Side-chain recognition between a minibinder and a bacterial prolyl isomerase

The target is a bacterial peptidyl-prolyl cis-trans isomerase, an enzyme that speeds rotation about the peptide bond preceding proline.

Target sequence: MGKAIQFEDLRPGNGPTAERGHTVTIRYTGFLNRGDKFQENITATFRLGSREVIPGLAYGVEGMRVGGLRRVRVGPHLAYGAAGVPGLIPPNAVLIFEVELLETEEP

Starting binder, 68 residues: DYEYDYKYYENDLDYFIAEKGFPYVPEIFKEFLKENGISDEEKANYLGHSFYKYFSKKIEEKFKELNQ

Backbone model:
């Protein structure tokens, strides 16, 4: 049993903390475990605790502060699992995200 | 700077999405791309957020059908 998620703050941020229930806006880049980007500088706004993003990305954003930059390593169970996404995400893929928290708002 | 283990599944729906829903990803992804007019060149950009939102909603509908 490996760790489902790991993260490291590259820049801790000075603003408000993202908490479950908040609406957050992030900008993120996704990598396959070997370093290949599969998406870059994607902006997303969503409510933490909803099912609007893969679970590993949601968990990685919780606790970030606005202005922060976090590297998140997401195990397959919190991404696309054993199936992956044909042609894009291999089966059982670990994904790496670099995530910047741009904004967090209470409900 | 720090890491932690999460329990994968907080409830039956999260378990269902992960264990029963993921096999439907190829089919639902194709449907998602068609409905939104997304090209092959851009499709990877929708992973992580837009597609997952669509996918999880579709799987949630299946979960509700099975539990009625």
């Amino acid at each position: 049993m490996g760790k489902a998620i790991q993260f490291e703050d590259l820049r801790p941020g000075n603003g408000p903390t993202a908490e479950r229930g908040h609406t957050v806006t992030i900008r993120y880049t996704g990598f396959l475990n070997r370093g290949d980007k599969f998406q870059e500088n994607i902006t997303a706004t969503f409510r933490l605790g909803s099912r609007e993003v893969i679970p590993g990305l949601a968990y990685g954003v919780e606790g970030m502060r606005v202005g922060g930059l976090r590297r998140v390593r997401v195990g397959p169970h919190l991404a696309y699992g054993a199936a992956g996404v044909p042609g894009l995400i291999p089966p059982n893929a670990v994904l790496i995200f670099e995530v910047e928290l741009l904004e967090t708002e209470e409900p | 700077d720090y890491e932690y283990d999460y329990k994968y599944y907080e409830n039956d729906l999260d378990y269902f999405i992960a264990e029963k829903g993921f096999p439907y990803v190829p089919e639902i992804f194709k449907e998602f791309l068609k409905e939104n007019g997304i090209s092959d060149e851009e499709k990877a950009n929708y992973l992580g957020h837009s597609f997952y939102k669509y996918f999880s909603k579709k799987i949630e509908e299946k979960f509700k059908e099975l539990n009625q």

The site on the target centers on a largely hydrophobic pocket lined by Y28, F38, Q39, I54, Y80 and F97. It is flanked by a nonpolar loop (V85, P86, L88, I89) and a charged one (R51, E52). The binder meets it with three helices and the turn between the second and third. Each candidate carries one or more swaps made on the template, the best design so far. All structures and binding outcomes described here are computed rather than measured.

1. Y2F, H49R and S56D together are predicted to leave the binder holding the target less tightly. Binder H49 lies against target A44, F46, E52 and V53, whereas arginine leaves that patch for target I42. The salt bridge from binder K53 to target E52 also goes. These losses may outweigh the new packing of F2 around target A4 and V94 and the salt bridge from D56 to target R51.

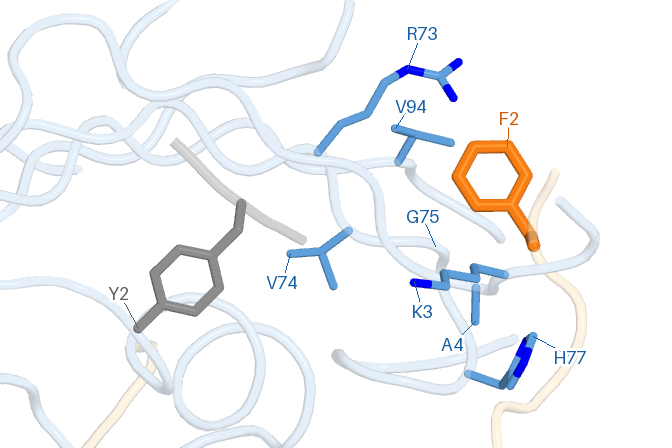
Y2F is shown with the old binder laid onto the new pose, the old side chain gray, the new one orange, and target residues including A4, R73, G75 and V94 blue. Here and below, any dashes link polar atoms that lie close in one sampled model; the text goes by what most predictions agree on, which may be fewer bonds.

2. For E3G, the predicted affinity is essentially unaltered. Neither glutamate nor glycine keeps a lasting contact with the target from this loop position, so there is apparently little to lose. The starting design remains the template.

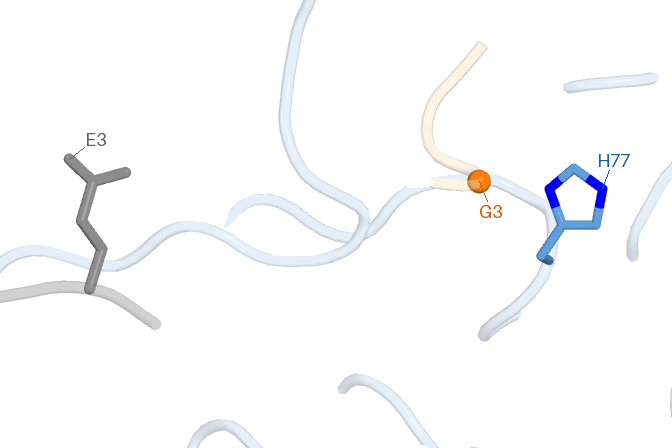
E3G is shown near target H77, with the old binder laid onto the new pose.

3. Y2F, L47M and Y52S greatly weaken predicted binding, and the candidate cannot be placed reliably on the target. In the template, L47 nestles among target F38, Y80, V85, L88 and I89, while Y52 covers target R51, V53, I54 and P55. Serine could hardly replace that aromatic surface, and flexible methionine may fit less well, but the effects are not separated.

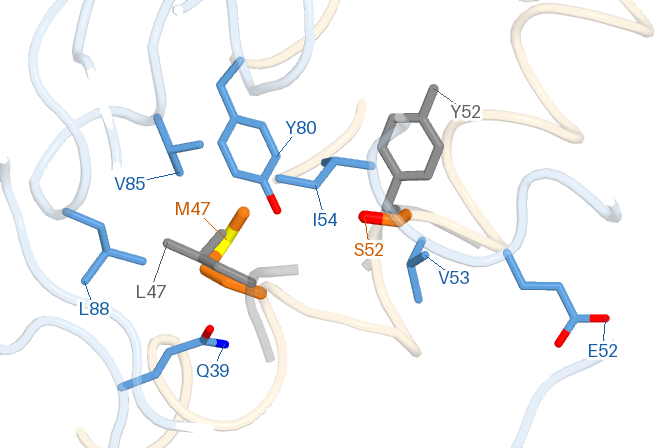
L47M and Y52S appear with target V53, I54, Y80, V85 and L88.

4. The computed affinity of the candidate with Y4N, I17L and L47F comes out far behind the template's, with no dependable binding geometry. Binder Y4 has no stable contact and I17 only grazes target R51. Suspicion therefore falls on the phenyl ring, which may crowd the space that leucine fills beside target F38 and L88.

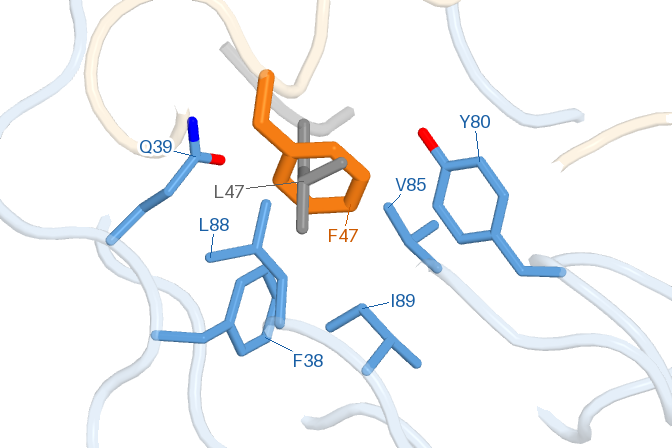
L47F is drawn among target F38, Q39, Y80, V85, L88 and I89.

5. The swap modeled here is G48T, and it appears to enhance binding. Glycine, in the binder's central turn, offers only backbone hydrogen bonds to target I54 and Y80. Threonine keeps the I54 bond, packs against target Y28, I54, L57 and F97, and hydrogen-bonds to target Q39. The backbone of binder L47 meanwhile trades its bonds to target Y28 and Q39 for one to Y80. A methyl and a hydroxyl plausibly suit a greasy pocket with a polar edge. This candidate becomes the template.

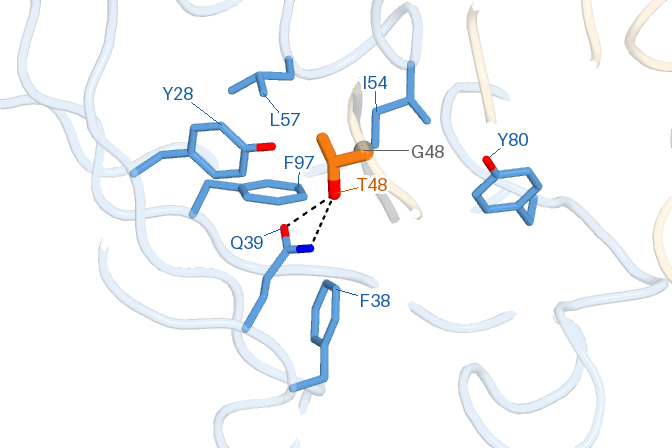
G48T is shown with target Y28, Q39, I54, L57 and F97.

6. T48Y is expected to loosen the binder's hold. Tyrosine reaches additional target residues, including F38, I89 and L95, but gives up the hydrogen bond to target Q39. Binder V25 also parts from target V85, and binder K53 loses its salt bridge. The ring seems to fit at a cost to the surrounding interface.

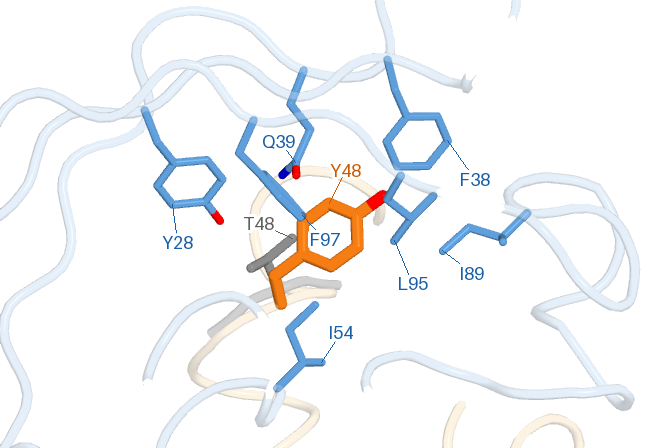
T48Y appears among target Y28, F38, Q39, I89, L95 and F97.

7. With Y4H, A44V and H49Y, predicted affinity is severely compromised, and no trustworthy complex emerges. In the template, Y4 merely brushes target A4, the backbone of A44 bonds to target Q39, and H49 rests on target A44, E52 and V53. Extra bulk at either binder position near the pocket, 44 or 49, could be responsible.

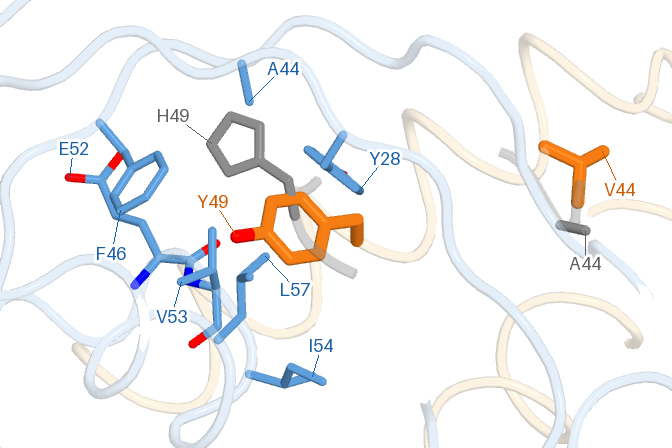
H49Y and A44V are laid onto the earlier design's pose beside target A44, F46, E52 and V53.

8. L13Y weakens predicted binding. Both side chains lean on target R51 from the first helix, but with tyrosine the hydrogen bond from binder N11 to that arginine disappears. The larger ring may disturb the polar contacts around R51 while finding no new partner.

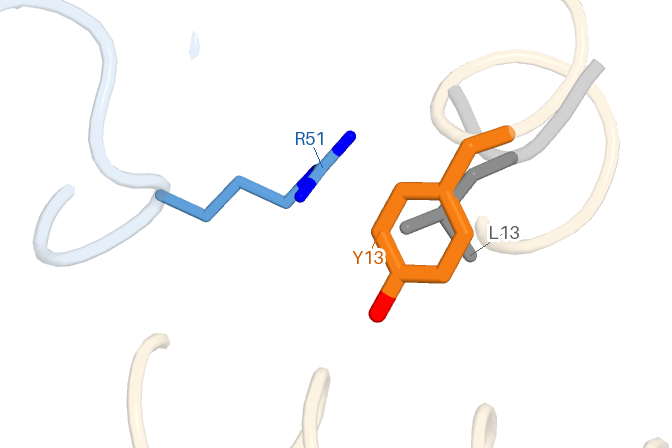
L13Y is drawn beside target R51.

9. Set against the template, the A44I candidate comes out far behind in computed affinity. Binder A44, in the second helix, brings its backbone within bonding distance of target Q39. A bulky branched side chain may prevent so close an approach, although the new complex is too uncertain to show this.

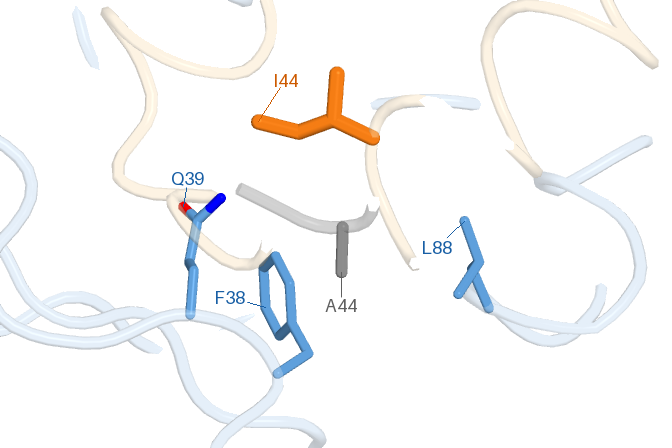
A44I is laid onto the earlier design's pose with target F38, Q39 and L88.

10. When A44L is modeled, it appears to impair binding severely, again without a reliable placement. Leucine branches farther from the backbone than isoleucine and fares similarly. Size is thus the likelier obstacle near target Q39, which would also fit the candidate carrying A44V.

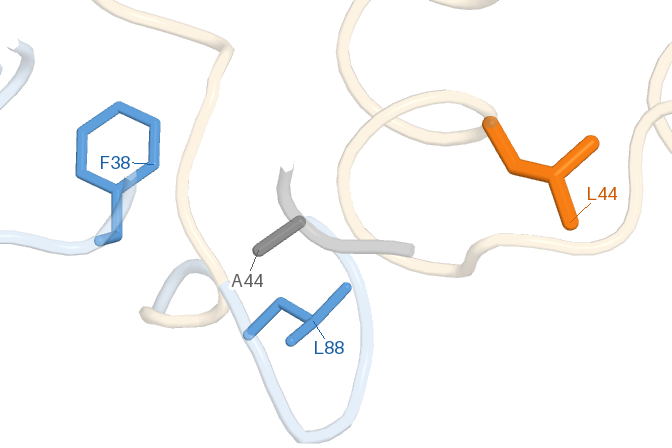
A44L is laid onto the earlier design's pose with target F38 and L88.

11. D5N, F22D and K53Y are predicted to leave the binder less tightly bound. Binder F22 lies along target A79, Y80 and G81, while aspartate shifts to G81 and A83 and bonds to the backbone of target A82. Tyrosine at binder position 53 still touches target E52 but cannot form lysine's salt bridge, and binder N11 loses its bond to target R51. Position 5 stays out of steady contact, so the other swaps are the likelier causes.

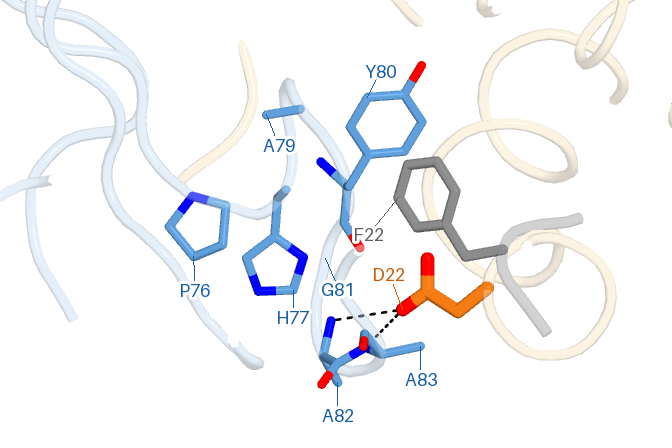
F22D appears with target A79, Y80, G81, A82 and A83.

12. For T48W, computed affinity is heavily compromised. Tryptophan touches the same target residues as tyrosine did, but lacks the backbone hydrogen bond to target I54 as well as threonine's bond to Q39. Binder L47 also comes away from target F38. An oversized ring probably displaces the turn, a cost that broader packing does not repay.

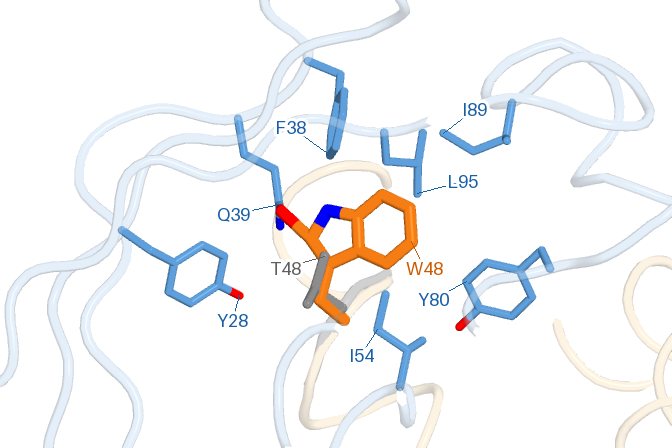
T48W is shown among target Y28, F38, Q39, I54, Y80 and L95.

13. D1N, E3D and L47I together improve predicted binding. Isoleucine retains leucine's packing with target F38, L88 and I89 and its backbone bond to Y80, while releasing V85. Binder A44 gains contact with target L88, and binder T48 loses target L57. The new N1 and D3 only skim the target's N-terminal stretch. The second helix may sit more snugly, though no single swap can be credited. All three pass into the template.

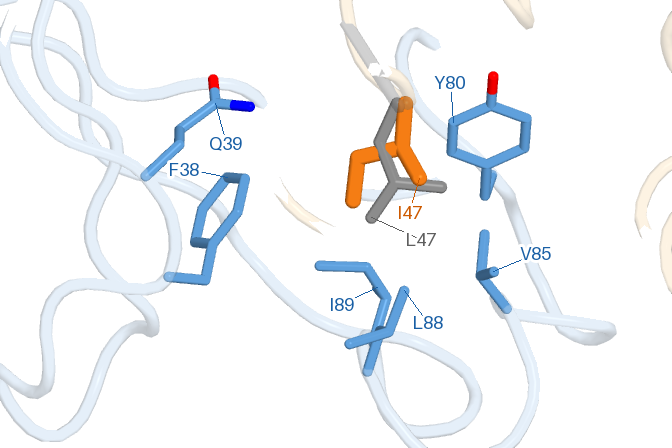
L47I is drawn with target F38, Y80, V85, L88 and I89.

14. The candidate with F22L, N45K and I59L comes out ahead of the template in computed affinity. Leucine at binder position 22 keeps target Y80 but lets go of A79 and G81. Lysine rests on target I42 as asparagine did, and binder position 59 has no steady contact either way. Elsewhere, binder H49 gains target F46 and binder V25 loses target V85. These contacts do not clearly explain the gain. The three swaps are carried forward.

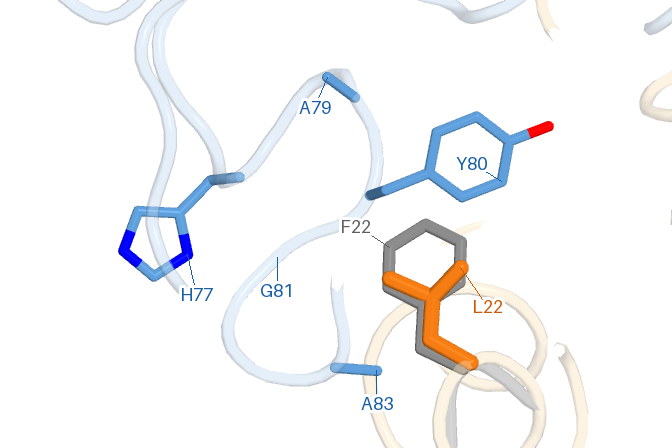
F22L appears beside target A79, Y80 and G81.

15. Modeling P26G suggests that binding is about unaffected. Proline, in the first helix, lies against target P86, which glycine scarcely reaches. This peripheral contact seems to contribute little, and the template keeps its proline.

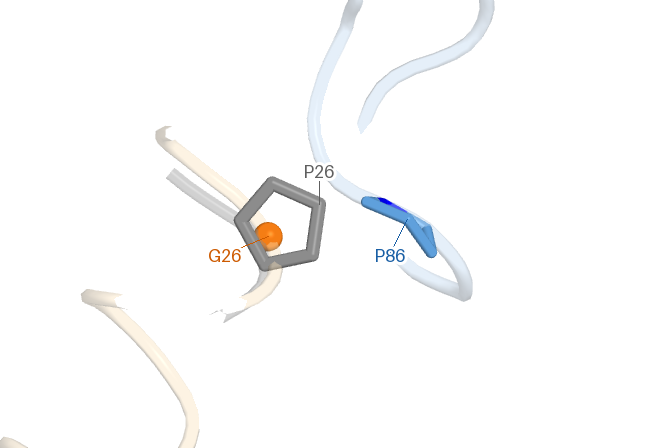
P26G is shown beside target P86.

16. K43V is expected to leave the binder holding the target far less tightly. Lysine, in the second helix, lies against target L88, presumably through its long hydrocarbon stem, whereas valine makes no lasting contact. The central turn also rearranges: binder T48 gains target Y28 as a hydrogen-bond partner and packs on F38 but no longer on I54, and binder H49 leaves target E52. Valine's short reach and poorer fit to a helix may both contribute.

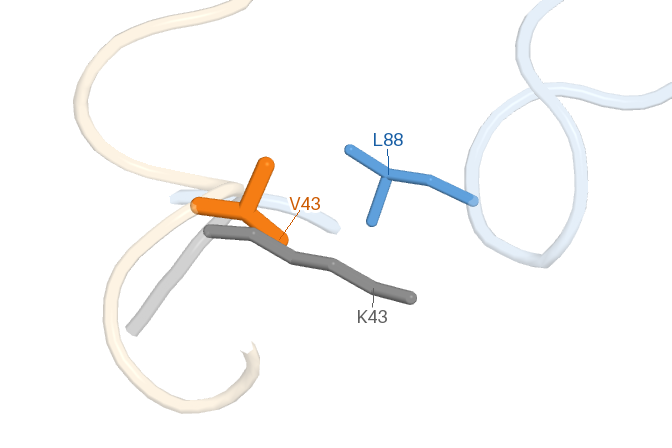
K43V is drawn beside target L88.

The best design overall is candidate 14, which carries D1N, E3D, F22L, N45K, L47I, G48T and I59L. It is predicted to bind far better than the starting design, and its interface is modeled with confidence.

Final sequence: NYDYDYKYYENDLDYFIAEKGLPYVPEIFKEFLKENGISDEEKAKYITHSFYKYFSKKLEEKFKELNQ

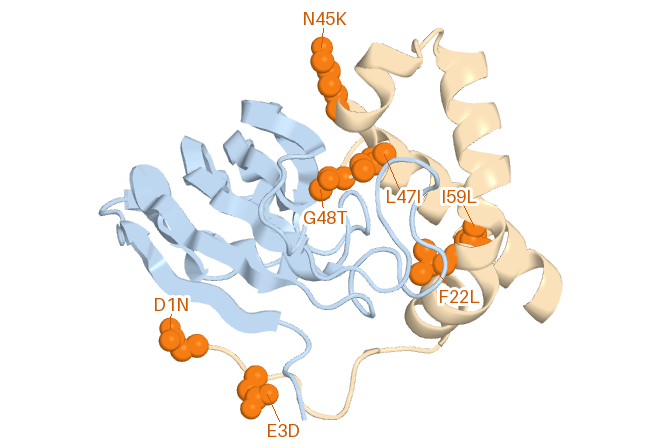
The whole final complex is shown with the target pale blue, the binder pale orange and the side chains that differ from the start as orange spheres.

The predictions favor a binder that presents a compact turn to this target's pocket. The clearest preference is threonine at binder position 48, which packs against target Y28, I54 and F97 while hydrogen-bonding to Q39 and the I54 backbone. Around it, they favor a small alanine at 44 and a long lysine at 43, both against target L88. Isoleucine at 47, leucine at 22, histidine at 49 and tyrosine at 52 complete the core packing, though their support comes from combined swaps. On the charged side, the favored design keeps binder N11, L13 and D14 on target R51, binder K53 on target E52, and binder E10 on target R20.

The predictions argue against aromatic rings at binder positions 48 and 13, bulky aliphatic side chains at 44, and valine at 43. At this site, they favor modest side chains that preserve the hydrogen bonds over larger ones that simply touch more of the target.